# Side-chain replacements in a minibinder against a Rieske protein

The target was a Rieske (2Fe-2S) protein from Cytophagales.

Target sequence: MEWIKIFDSEASAKATIPFTKARAVVVQGREICVAHTAAGLFAVDNVCPHLGDALSRGTTNYLNEIICPWHSYRFHLQTGEECRGRTQPLKRYALEIREDGVYVEMPAKAPA

Starting minibinder sequence: SAEELRILDIQWAAIQEQFRERARARGIQQKLIEEMIRFLSEDDRENFLELKRHYEEMRARLLQ

All structures and binding outcomes described here were computed predictions, and none was measured.

Design 1. Glutamine in place of Asn47, in the binder's second helix, ranked about level with the starting design, which remained the baseline. Asn47 had lain against target Arg74 and formed hydrogen bonds with it and with the backbone of target Ser72. Glutamine, which carries the same amide one carbon farther out, kept only the bond to Arg74. The other contacts therefore seemed dispensable in this setting.

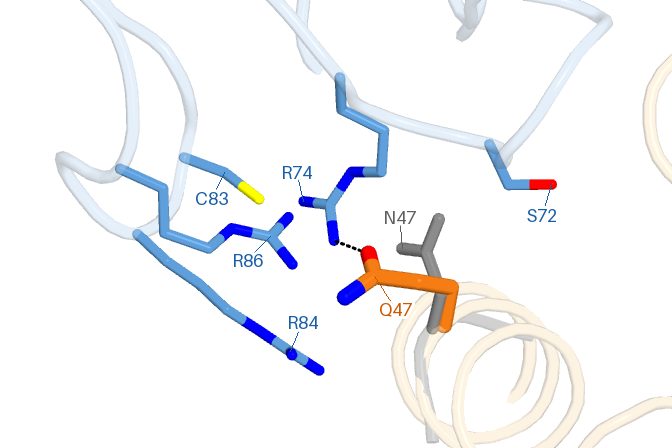
Glutamine (orange) in place of binder Asn47 (gray), with target residues including Ser72, Arg74 and Arg84 in blue. Only one of the repeated predictions is pictured each time, with dashes for its possible hydrogen bonds; a bond that most other predictions lack is treated as absent in the text.

Design 2. Arginine in place of Ile15, in the first helix, together with phenylalanine in place of Tyr55, in the second, ranked far worse. In the baseline, Ile15 rested against target Asn61 and Tyr62, and binder Tyr55 also touched Tyr62. The variant could not be placed reliably on the target. A long, charged side chain may have been a poor substitute for a compact hydrophobic one, but its effect could not be separated from the loss of the tyrosine hydroxyl.

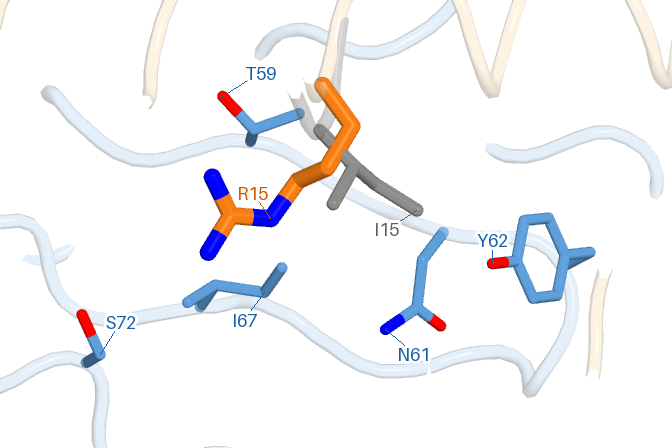
Arginine in place of binder Ile15, laid onto the earlier design's pose, with target Asn61, Tyr62 and Ile67.

Design 3. The calculation favored glutamate in place of both Gln11 and Gln30, and this design became the baseline. In the first helix, Glu11 preserved the glutamine's contacts with target Phe19 and Tyr62 and added a hydrogen bond to the Tyr62 backbone. Binder residue 30, in a loop, had no lasting contact with the target in either form. A carboxylate is a good acceptor for a backbone NH, so the new bond was a plausible explanation, although neither replacement was examined alone.

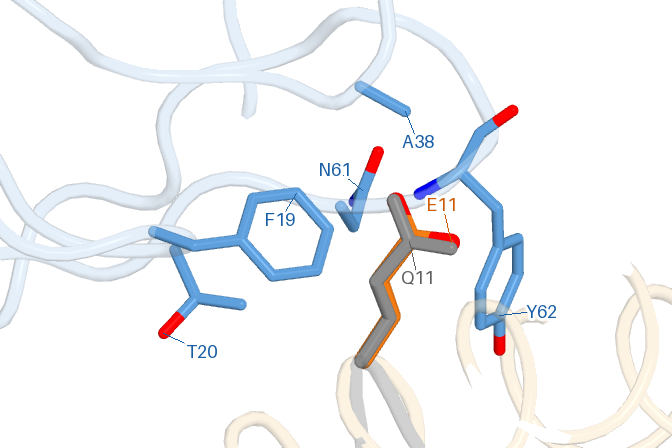
Glutamate in place of binder Gln11, with target Phe19, Asn61 and Tyr62.

Design 4. Tyrosine in place of Leu8 and aspartate in place of Glu46 were together expected to hurt binding greatly. Leu8, early in the first helix, had touched target Tyr62, while Glu46, in the second, had formed a salt bridge with target Arg84. No dependable model of the complex emerged. The larger ring might have crowded Tyr62, or the shorter acid might have fallen short of Arg84, and the pair left both possibilities open.

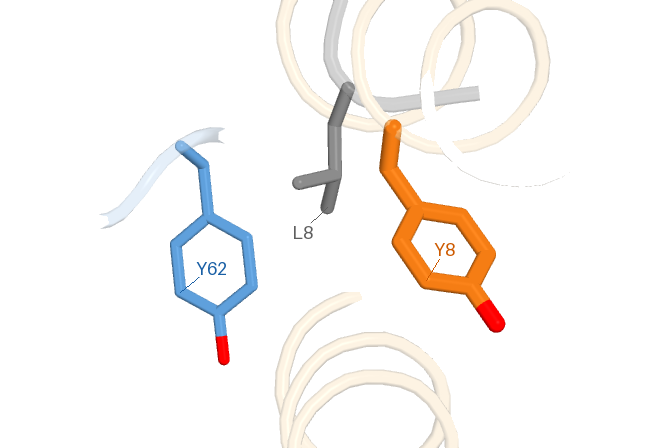
Tyrosine in place of binder Leu8, with target Tyr62.

Design 5. Arginine in place of Leu8, with no other change, was strongly disfavored. Its position on the target was too uncertain for contacts to be assigned. Leucine had offered target Tyr62 a nonpolar surface of moderate size, and the result suggested that this site accommodated extra length or polarity poorly. That reading also fitted the tyrosine in design 4.

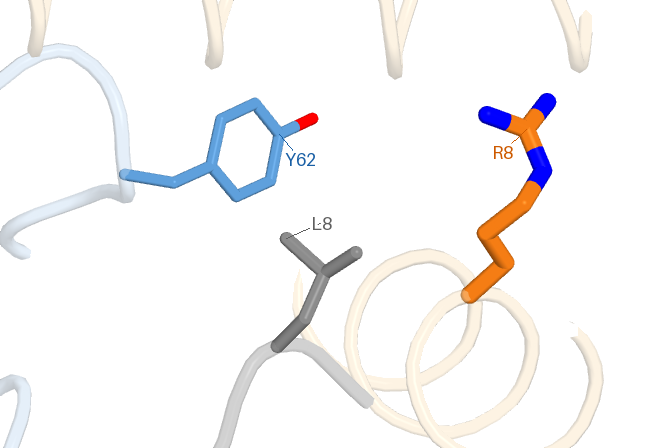
Arginine in place of binder Leu8, laid onto the earlier design's pose, with target Tyr62.

Design 6. With asparagine in place of Gln18, in the first helix, the binder ranked far worse. Gln18 had formed hydrogen bonds with the backbone of target Thr59, Ile67 and Cys68 and with the Thr59 side chain. Asn18 still touched Thr59 but bonded instead to the backbone of target Arg57. Among other shifts, binder Trp12 and Ile15 lost contact with target Tyr62, and Ile15 moved from target Asn61 to Ile67. Backbone groups have little freedom to move toward a partner, so the shorter amide probably could not reach the original network.

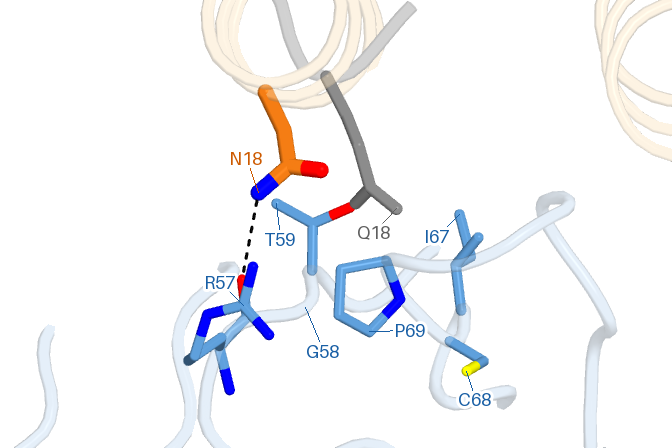
Asparagine in place of binder Gln18, with target Arg57, Thr59, Ile67 and Cys68.

Design 7. Tyrosine in place of Glu50, in the second helix, left the ranking essentially unchanged and was not retained. The glutamate had formed salt bridges with target Arg74 and Arg84, whereas the tyrosine lay against target Leu63 and Arg74. An aromatic ring can pair well with both leucine and arginine, and this contact may have compensated for the lost charge pairing.

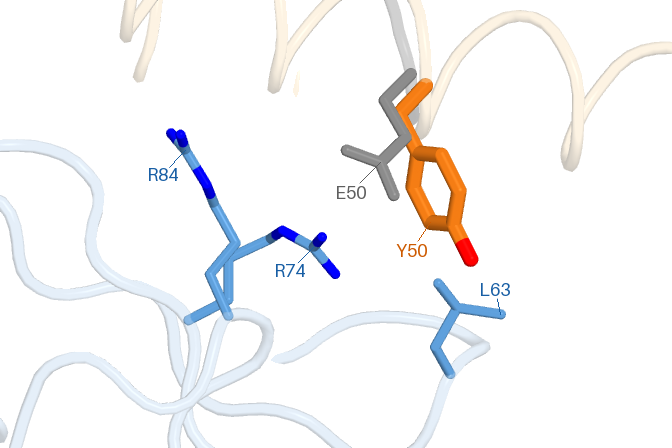
Tyrosine in place of binder Glu50, with target Leu63, Arg74 and Arg84.

Design 8. Valine in place of Glu11, combined with phenylalanine in place of His54, ranked worse. Val11 touched target Phe19, Asn61 and Tyr62, but the hydrogen bond to the Tyr62 backbone was gone. In the second helix, Phe54 kept the histidine's contact with target Leu63 and also reached Tyr62, which binder Met58 no longer touched. Either the missing acceptor at position 11 or the rearrangement around target Tyr62 could have outweighed the added contacts.

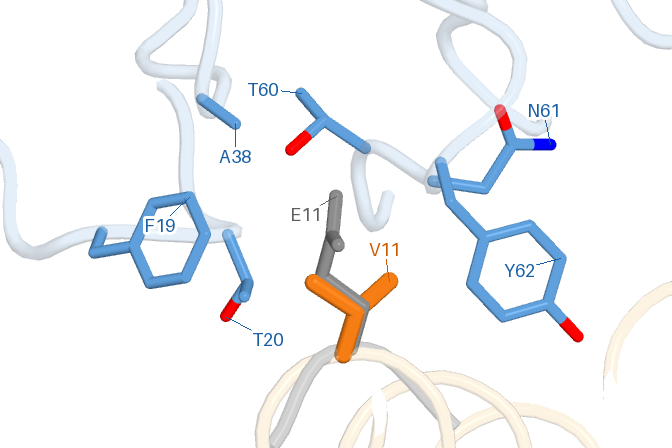
Valine in place of binder Glu11, with target Phe19, Asn61 and Tyr62.

Design 9. The calculation strongly disfavored tyrosine in place of Leu51. This second-helix leucine had rested against target Arg74 while its own backbone formed a hydrogen bond with target Tyr62. The variant had no trustworthy bound arrangement. Because the backbone bond implied a close approach of the helix to the target, there may have been too little room for a bulky ring.

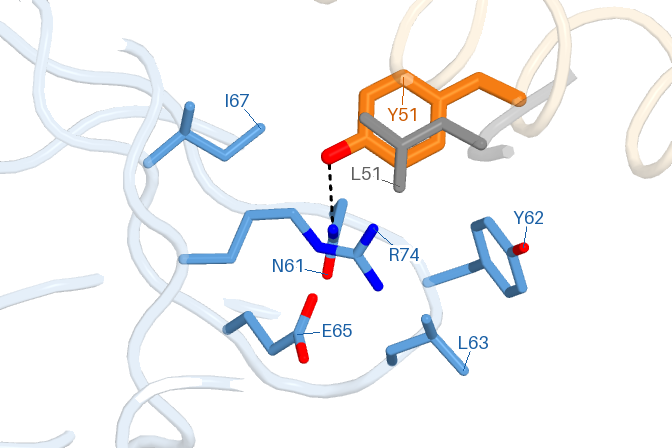
Tyrosine in place of binder Leu51, with target Tyr62, Leu63, Ile67 and Arg74.

Design 10. A binder with leucine in place of Arg22 and alanine in place of Leu51 ranked far worse. Arg22, in the first helix, had touched target Trp70 and formed a hydrogen bond with its backbone, which a leucine side chain cannot do. Alanine removed most of the side chain that had met target Arg74 and might have left a gap. Since the complex could not be modelled with confidence, neither change could be singled out.

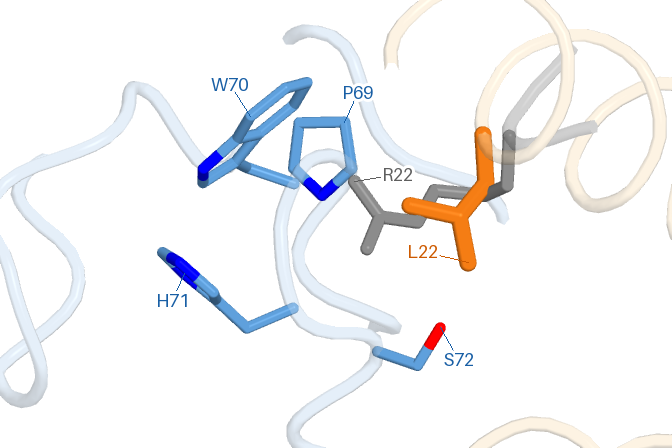
Leucine in place of binder Arg22, with target Pro69, Trp70 and Ser72.

Design 11. On its own, phenylalanine in place of His54 was expected to hurt binding severely. As in design 8, the ring touched target Tyr62 as well as Leu63. Binder Trp12 and Ile15 lost their contacts with Tyr62, and Ile15 shifted from target Asn61 to Ile67, much as in design 6. The larger, less polar ring may have disturbed the fit of the helices around Tyr62. The contacts did not establish why the penalty was milder when Val11 was also present.

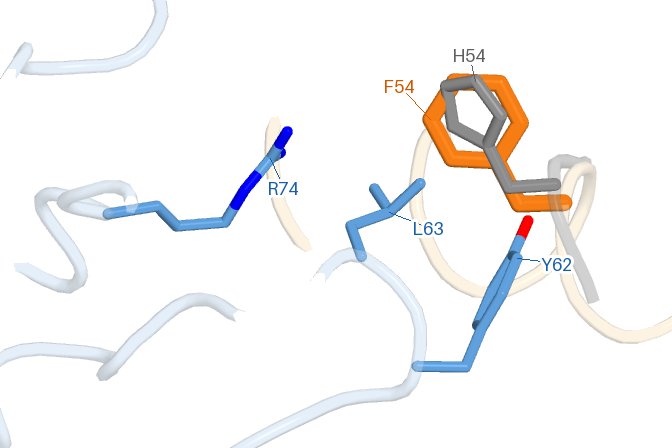
Phenylalanine in place of binder His54, with target Tyr62, Leu63 and Arg74.

Design 12. Tryptophan in place of Leu8, paired with tyrosine in place of Glu50, was heavily disfavored. The replacements altered a contact with target Tyr62 and removed the acid that paired with target Arg74 and Arg84, and no reliable placement was obtained. Tyr50 alone had been neutral in design 7, so the tryptophan was the likelier cause. Like tyrosine and arginine before it, it may have been too large for position 8.

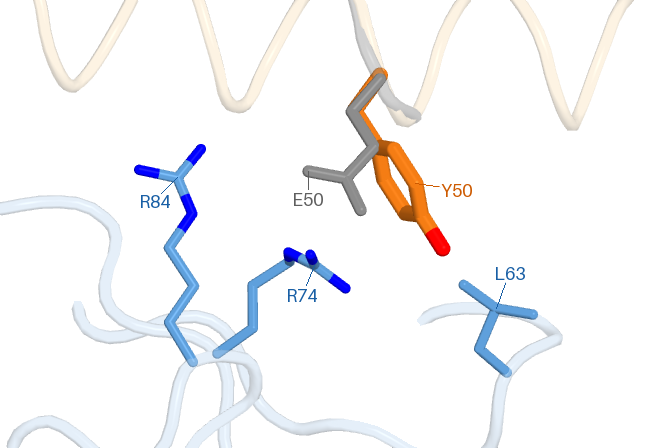
Tyrosine in place of binder Glu50, with target Leu63, Arg74 and Arg84.

Design 13. Methionine in place of Ile15 and asparagine in place of Arg22 together ranked far worse. Met15 met target Ile67 instead of Asn61 and Tyr62, while Asn22 touched target Pro69 and bonded to its backbone instead of that of Trp70. Elsewhere, binder Gln18 lost its bond to target Cys68, binder Phe19 left target Ser72, and binder Glu46 lost its salt bridge with target Arg84. Losses on both helices suggested that the whole binder had shifted, though the responsible replacement could not be identified.

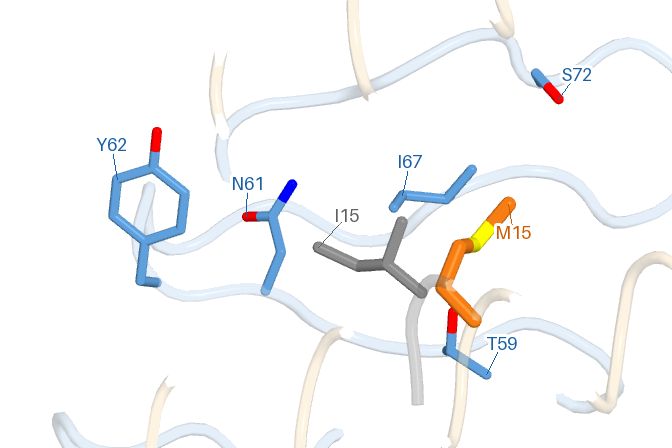
Methionine in place of binder Ile15, with target Asn61, Tyr62 and Ile67.

Design 14. Histidine in place of Glu11 was disfavored by the calculation. His11 retained the contacts with target Phe19 and Tyr62, including the backbone hydrogen bond. It also reached target Thr20, Thr37, Thr60 and Asn61 and formed a hydrogen bond with Thr60. These broader contacts did not explain the decline. A preference for negative charge was one possibility, since designs with glutamine, valine or histidine here had all ranked below the baseline.

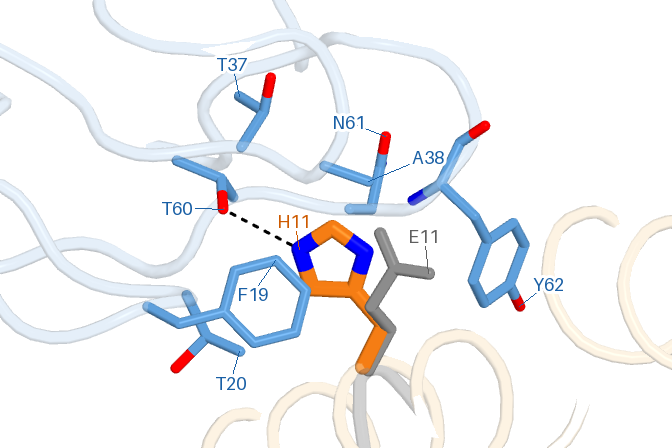
Histidine in place of binder Glu11, with target Phe19, Thr37, Thr60 and Tyr62.

Design 15. Isoleucine in place of Arg22 ranked better and was carried forward into the baseline. Ile22 gave up the arginine's contacts with target Trp70 and settled against target Ser72. Binder Arg26 took over the hydrogen bond to the Trp70 backbone, and binder Asn47 gained one to Ser72. A compact hydrophobic residue seemed to fit here while an arginine one helical turn away supplied the polar contact. Leucine and asparagine at position 22 had each come with a second replacement, so their poor results may have reflected those partners or their own different shapes.

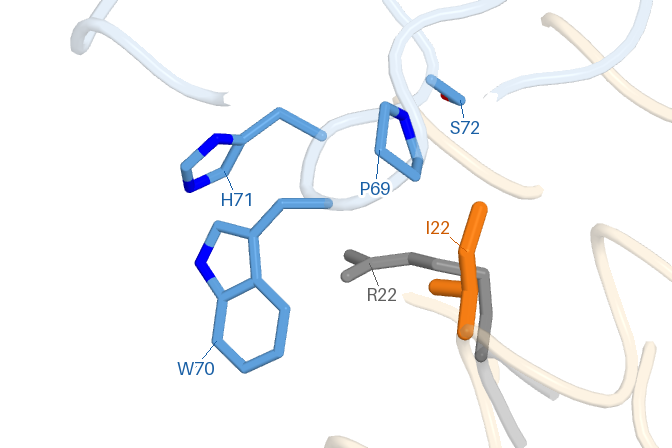
Isoleucine in place of binder Arg22, with target Pro69, Trp70 and Ser72.

Design 16. Aspartate in place of Glu34 and arginine in place of Met58 were together expected neither to help nor to hurt, and the baseline was kept. Binder residue 34, in a loop, had no persistent target contact before or after. Late in the second helix, Arg58 maintained the methionine's contact with target Tyr62 and added a hydrogen bond to its backbone. The arginine's aliphatic stem may have stood in for methionine, with the new bond offering little over bonding to water.

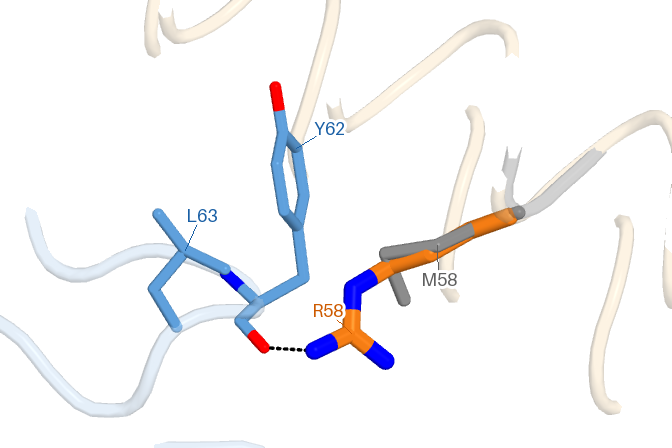
Arginine in place of binder Met58, with target Tyr62 and Leu63.

The best binder overall was design 15, with glutamate in place of Gln11 and Gln30 and isoleucine in place of Arg22. It ranked far better than the starting design, and its interface was predicted with confidence.

Final sequence: SAEELRILDIEWAAIQEQFREIARARGIQEKLIEEMIRFLSEDDRENFLELKRHYEEMRARLLQ

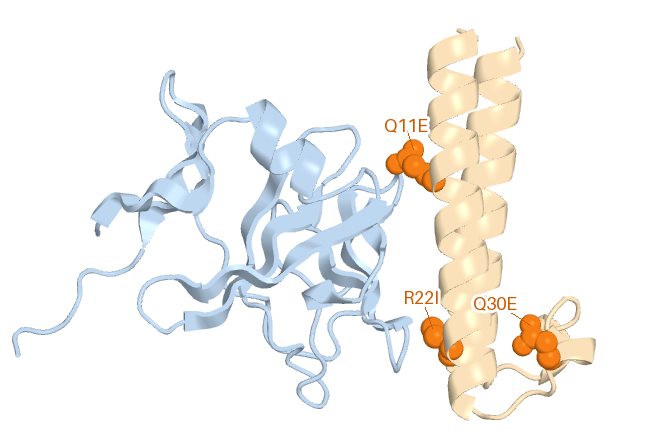
The final complex, with the target in pale blue, the binder in pale orange and the changed side chains Glu11, Ile22 and Glu30 as orange spheres.

Taken together, the predictions favored a binder that enclosed target Tyr62 with both helices, using Leu8, Glu11 and Ile15 from the first and Leu51, Tyr55 and Met58 from the second. Medium-sized aliphatic side chains were preferred at binder positions 8 and 51, and probably at 15, which was changed only in paired replacements. Glutamate was preferred at 11, and histidine over phenylalanine at 54, beside target Leu63. Position 18 called for glutamine's full reach to the backbone of target Thr59, Ile67 and Cys68. At 22, isoleucine against target Ser72 was favored, with binder Arg26 engaging target Trp70.

Binder positions 47, 50 and 58 were more permissive, accepting glutamine, tyrosine and arginine, respectively, without predicted gain. The calculations argued against larger residues at 8 or 51, a shorter amide at 18, histidine at 11 and phenylalanine at 54. Added contacts alone were a poor guide to predicted binding, and the favored replacements were ones that left both the Gln18 network and the fit around target Tyr62 intact.